# Tuning a minibinder against a MarR family regulator

The target is a MarR family winged helix-turn-helix transcriptional regulator from Aeromonas.

Target sequence: MSSFSNLQKLFNVLAVIREIQTDFPASALQCLTVVMQNEGITQVEVAARTNMPNSTCSRNMRVLSSRIGPNKTGMGLIEFLPDPNDYRFKTAWLTPKGVELRNKLQGLIDK

Starting binder: MTDEEILRKYPDELYVLLKESLFYATALAASSIPNSKYGKFFKAAKDDLEELIKAIEEIQKEQAQ

This is the structural model for those sequences.
Amino acid sequence: MSSFSNLQKLFNVLAVIREIQTDFPASALQCLTVVMQNEGITQVEVAARTNMPNSTCSRNMRVLSSRIGPNKTGMGLIEFLPDPNDYRFKTAWLTPKGVELRNKLQGLIDK
Amino acid sequence: MTDEEILRKYPDELYVLLKESLFYATALAASSIPNSKYGKFFKAAKDDLEELIKAIEEIQKEQAQ
């Protein structure tokens, strides 16, 4: 069982994720990790990389953002900016909270 | 208590916990670039979980006689 060092790291990663939300949706987490590795990525490209429908990806990314709707707060991990080359599309970026989370996860994985 | 003794004492409880972890590791490996740091990590964790869960499933079969 000496090969289980990756499991300890995974458990530590998942513990950090659960501090944000106990039942963090796996599909939203997939989108978040793509944004963490590729700031400035469009929602269309996130959907392609995660192999999910555009509407599903849009919902997941709203959950990650600061606003889901008028009176619904998201997780506050990402924010959107218009794509400067085509304002109809939005690009995704980490908030300060999202950057802090990425730094924590990177530290756990690198050890 | 040895690791095998723990697996045999709490197989159903460990199964639930490890299956949840496997679900996340599988999803994150699938969405990561394969040779990236994240991709390698989640793939390795997924493979280790699959091995451990197989061992637990065999114990559950033995005990369900």

Every structure and binding outcome here is computed, not measured.

## 1. L49K

Problem: True or false: L49K would boost the binder's affinity for the target.

Solution: False; predicted affinity goes down. L49, on the binder's helix 3, rests against target L7 and L10. With lysine, no reliable binding pose emerges, probably because a charge suits those greasy neighbours poorly. The starting design remains the parent, the best design so far.

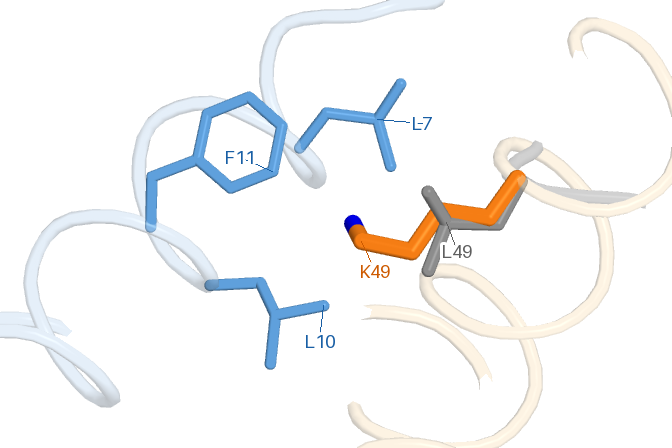
L49K laid onto the parent's pose, with the old side chain gray, the new one orange, and target L7, L10 and F11 blue. The close-ups each come from a single predicted structure, whose polar contacts are dashed; only those that persist from model to model count as bonds in the text.

## 2. F41L

Problem: Does F41L compromise recognition of the target?

Solution: Yes, recognition is predicted to suffer. F41, on helix 3, nestles among target K9, L10, V13 and I109. Leucine is also hydrophobic, yet leaves the pose uncertain, suggesting that the ring's size or shape matters.

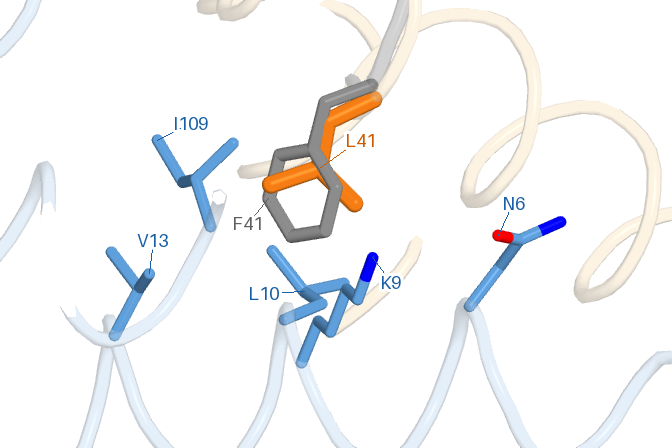
F41L beside target K9, L10, V13 and I109.

## 3. S21A+L52K

Problem: Is binding better after S21A+L52K, or not?

Solution: Not better; predicted binding is about the same. On helix 2, S21 only grazes the target, while alanine settles against target F11. On helix 3, K52 keeps leucine's contact with target F4 and adds L7. Binder E20 also gains a salt bridge to target R18, but these additions bring no clear benefit, and the parent stays.

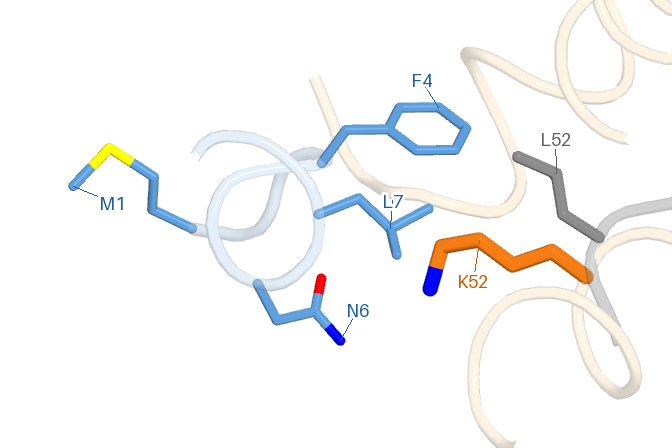
L52K beside target F4, N6 and L7.

## 4. F41D

Problem: Is F41D likely to make the binder stickier toward the target?

Solution: No, it is predicted to be less sticky. The variant cannot be placed with confidence. Aspartate is short and charged, presumably a poor substitute for a ring lying against target L10, V13 and I109.

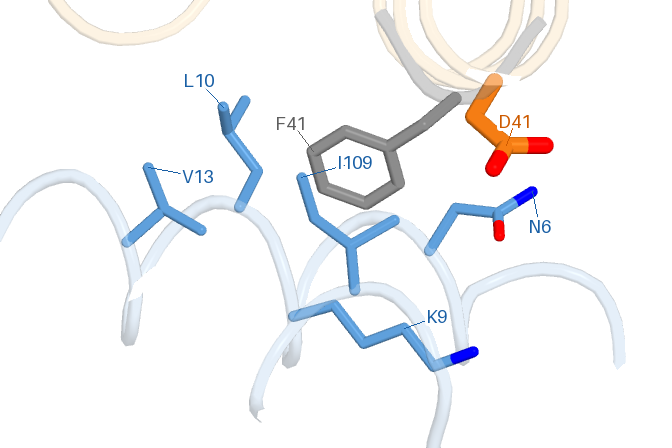
F41D laid onto the parent's pose, near target L10, V13 and I109.

## 5. L49F

Problem: What is the expected binding outcome of L49F?

Solution: Binding is expected to stay about level. Phenylalanine keeps target L7 and L10 and reaches N6. Elsewhere, binder D3 gains hydrogen bonds to target S2 and S3, while binder Y24 loses its bond to the backbone of target F24. The changes may cancel out, and the parent keeps leucine.

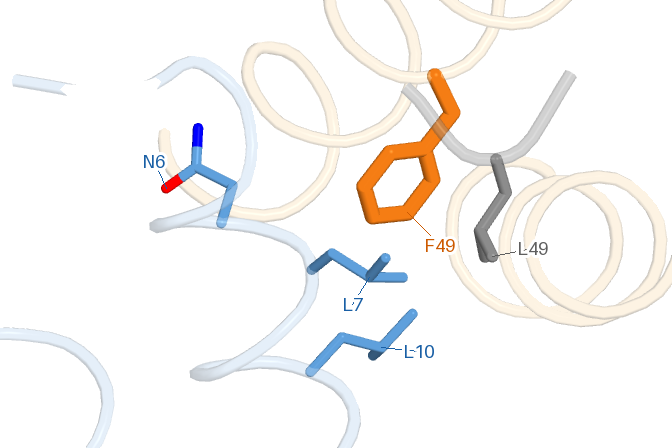
L49F beside target N6, L7 and L10.

## 6. F41N+F42Y

Problem: Is F41N+F42Y an upgrade over the parent for binding?

Solution: No, it's a predicted downgrade. Both helix 3 phenylalanines lean on target L10, and their more polar replacements yield no dependable pose. Lost hydrophobic packing is a plausible cause, though the two mutations' effects cannot be separated.

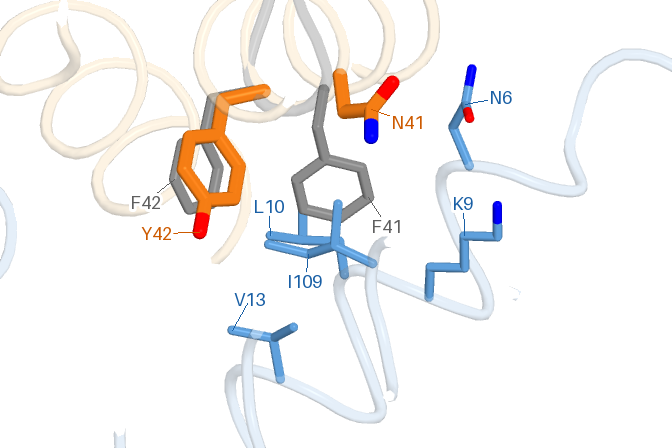
F41N+F42Y laid onto the parent's pose, near target L10, V13 and I109.

## 7. Y38M

Problem: True or false: Y38M would raise affinity for the target.

Solution: True, predicted affinity rises sharply. Y38, on helix 3, presses against target Q37 and I109, which methionine only brushes. However, binder loop residue I33 now meets target Q37, hydrogen bonding through its own backbone, and binder F42 takes over target V13 from binder F41. The slimmer, flexible side chain may let its neighbours settle closer. This variant becomes the parent.

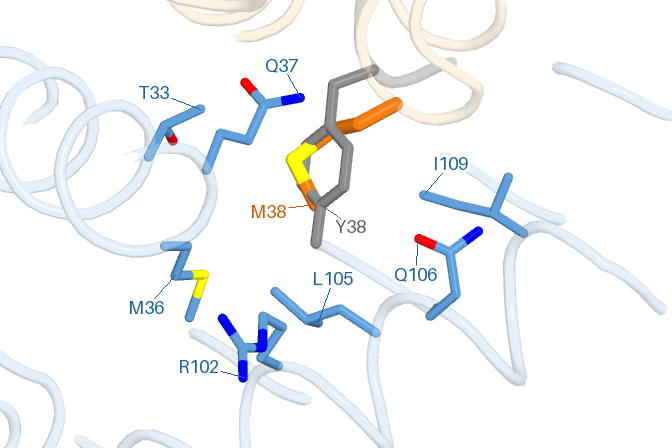
Y38M beside target T33, Q37 and I109.

## 8. S32A+F41N

Problem: Does S32A+F41N compromise recognition of the target?

Solution: Yes, modelled recognition is badly compromised, with no trustworthy pose. In the parent, loop residue S32 skims target T33 and Q37, whereas F41 sits against target N6, K9, L10 and I109. Earlier variants make the lost ring the likelier cause, but S32A may contribute.

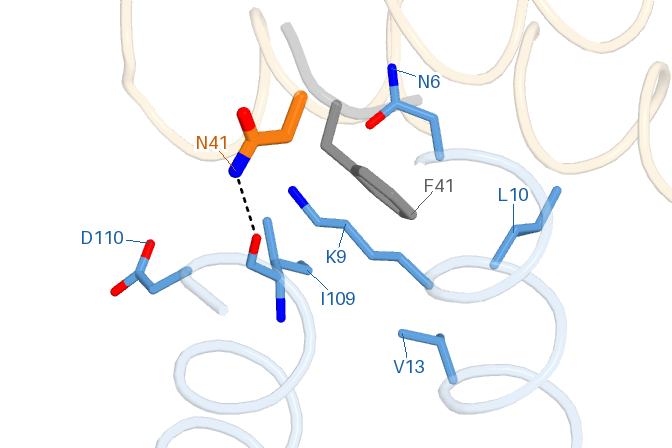
F41N beside target N6, K9, L10 and I109.

## 9. F42W

Problem: Is binding better after F42W, or not?

Solution: It's predicted to be far worse. Tryptophan keeps phenylalanine's contacts with target L10 and V13 and adds L14, while binder D48 loses its hydrogen bond to target N6. The larger ring may nudge helix 3 out of place, but the contacts alone don't explain so large a drop.

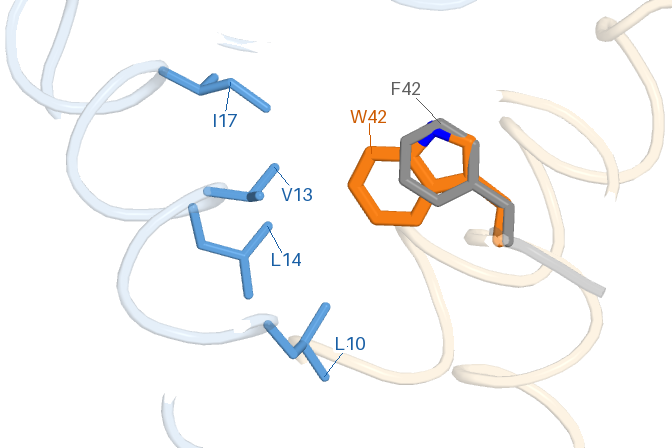
F42W beside target L10, V13, L14 and I17.

## 10. K37S

Problem: Is K37S likely to make the binder stickier?

Solution: Yes, it is predicted to be stickier. On helix 3, lysine's salt bridge with target D110 gives way to a serine hydrogen bond with target Q106. A short side chain has less freedom to lose on binding, which may favor the trade. K37S joins Y38M in the parent.

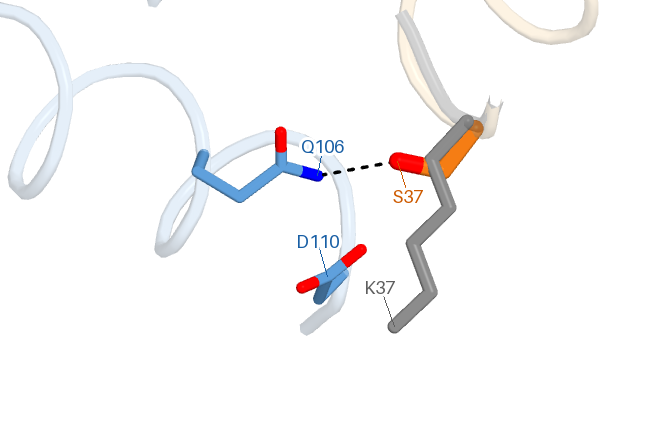
K37S beside target Q106 and D110.

## 11. F42E+L49M

Problem: What is the expected binding outcome of F42E+L49M?

Solution: Greatly diminished binding is expected. The parent's F42 covers target L10 and V13, and its L49 touches target L7; the variant finds no convincing pose. Burying glutamate's charge seems costlier than swapping in methionine, although neither mutation is tested alone.

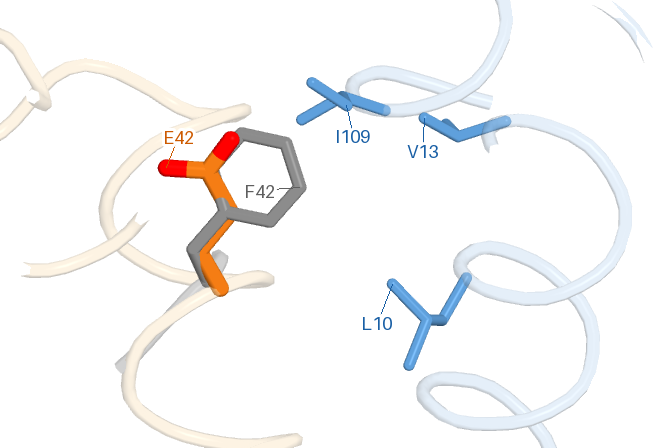
F42E laid onto the parent's pose, near target L10, V13 and I109.

## 12. F23W

Problem: Is F23W an upgrade over the parent?

Solution: No, it's a large predicted downgrade. Either ring at this helix 2 position lies against target A26, so the contacts offer no explanation. Tryptophan may simply be too bulky here.

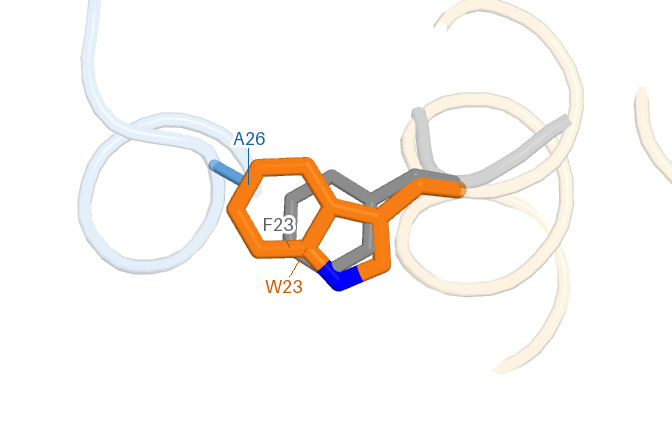
F23W beside target A26.

## 13. F23K

Problem: True or false: F23K would boost the binder's affinity.

Solution: False; predicted affinity stays roughly level. Lysine gives up the contact with target A26 and finds no lasting partner, and the backbone of binder A27 loses its hydrogen bond to target Q30. Apparently neither interaction is essential. The parent is unchanged.

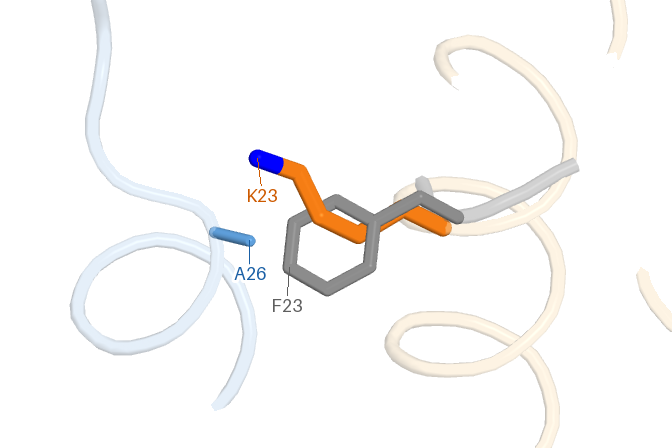
F23K beside target A26.

## 14. D48Y

Problem: Does D48Y compromise recognition of the target?

Solution: Yes, predicted recognition falls steeply. D48, on helix 3, hydrogen bonds to target N6, whereas tyrosine leans on target L7. Binder L49 also picks up target L10, but the extra packing seems a poor exchange for a small polar partner to N6.

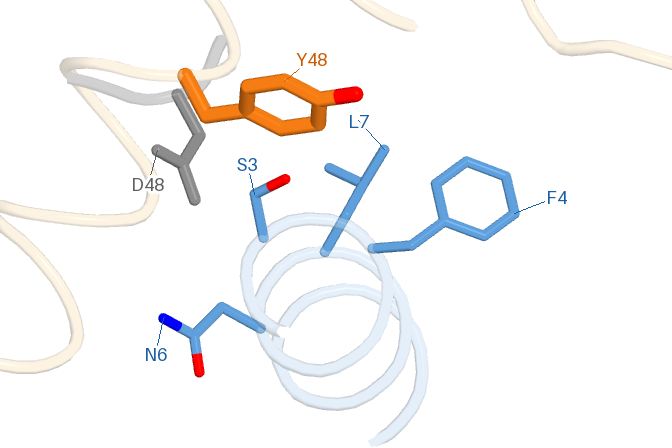
D48Y beside target S3, F4, N6 and L7.

## 15. L28F+F41Q

Problem: Is binding better after L28F+F41Q, or not?

Solution: Not better; computed binding is much worse, and the pose is unresolved. In the parent, L28 on helix 2 meets target L29, and F41 spans target L10 and I109. Glutamine probably cannot replace that ring, and crowding at binder position 28 could add to the damage.

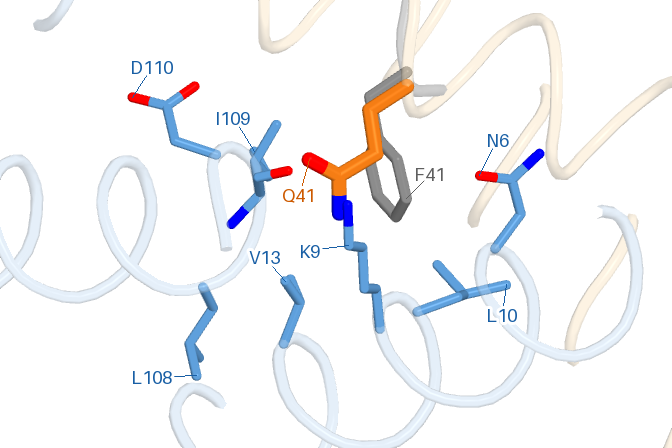
F41Q laid onto the parent's pose, near target N6, K9, L10 and I109.

## 16. D3E+F23I

Problem: Is D3E+F23I likely to make the binder stickier?

Solution: Yes, the prediction is a stickier binder. On helix 1, E3 keeps aspartate's contact with target F4 and adds hydrogen bonds to the side chain and backbone of target S3. Binder I23 scarcely reaches target A26, while binder L52 gains target L7. Glutamate's longer reach may help, but the credit belongs to the pair, and both enter the parent.

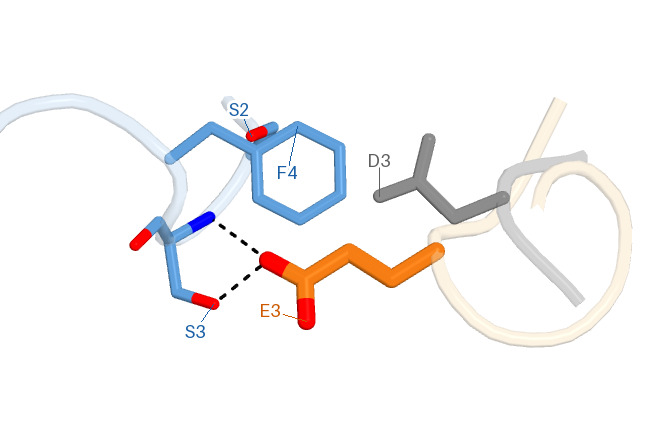
D3E beside target S2, S3 and F4.

## 17. L18F+L52Y

Problem: What is the expected binding outcome of L18F+L52Y?

Solution: Improved binding is expected. On helix 2, L18 hardly reaches target F11, while phenylalanine engages both L7 and F11. Binder Y52 retains target F4 and L7, adds S3, and hydrogen bonds to the F4 backbone. Together the rings seem to cover this end of the target helix more fully, and both are carried forward.

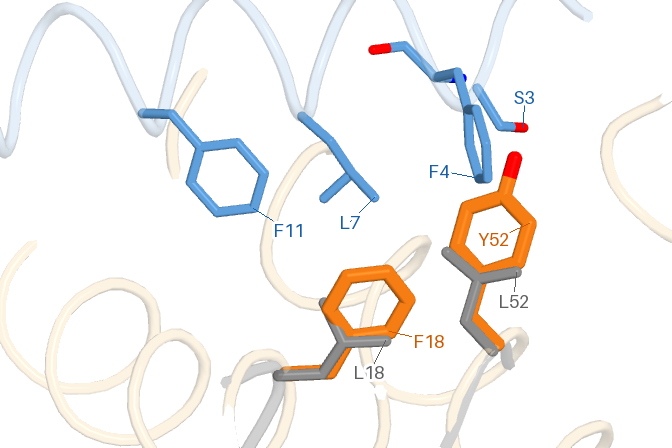
L18F+L52Y beside target S3, F4, L7 and F11.

## 18. F42M

Problem: Is F42M an upgrade over the parent?

Solution: No, it's a predicted downgrade. Binder F42 now touches target L10, V13 and I109, and methionine holds only L10. Binder Y52 also loses its hydrogen bond to target F4. A flexible chain probably fills this space less well than the ring, so the parent stands.

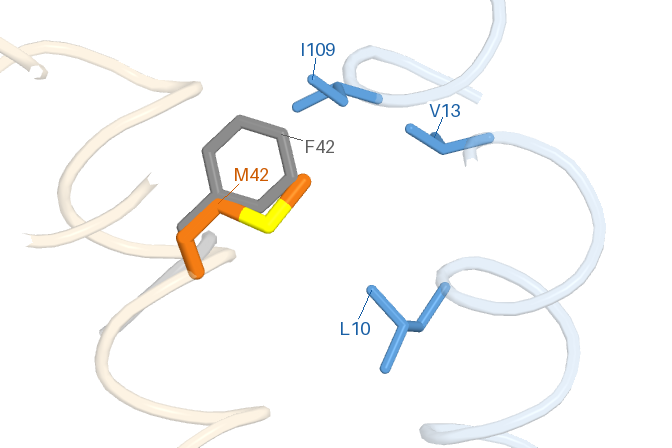
F42M beside target L10, V13 and I109.

## What this target wants

The best design overall carries D3E+L18F+F23I+K37S+Y38M+L52Y. It is predicted to bind far better than the start, with a confidently modelled interface.

Final binder: MTEEEILRKYPDELYVLFKESLIYATALAASSIPNSSMGKFFKAAKDDLEEYIKAIEEIQKEQAQ

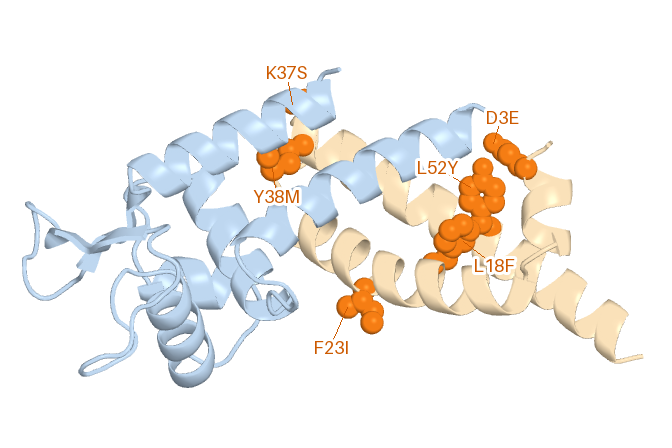
The final complex, with the target pale blue, the binder pale orange, and side chains that differ from the start as orange spheres.

The predictions favor a hydrophobic face on binder helix 3, with phenylalanines at 41 and 42 against the patch formed by target L10, V13 and I109. Binder position 49 accepts leucine or phenylalanine against target L7. On binder helix 2, Y24 and L28 extend the interface to target L29, though neither is tested alone.

Around that core, they favor methionine over tyrosine at binder position 38, serine at 37 facing target Q106, and aspartate at 48 facing target N6. Binder F18 and Y52 are favored as a pair around target F4, L7 and F11, and so is the combination of binder E3 and I23.

They disfavor replacing F41, even with leucine, and exchanging F42 for tryptophan or methionine; polar replacements at 42 also fare poorly, though only tried in pairs. Lysine at 49, tyrosine at 48 and tryptophan at 23 are best avoided too. Extra contacts alone do not ensure better predicted binding.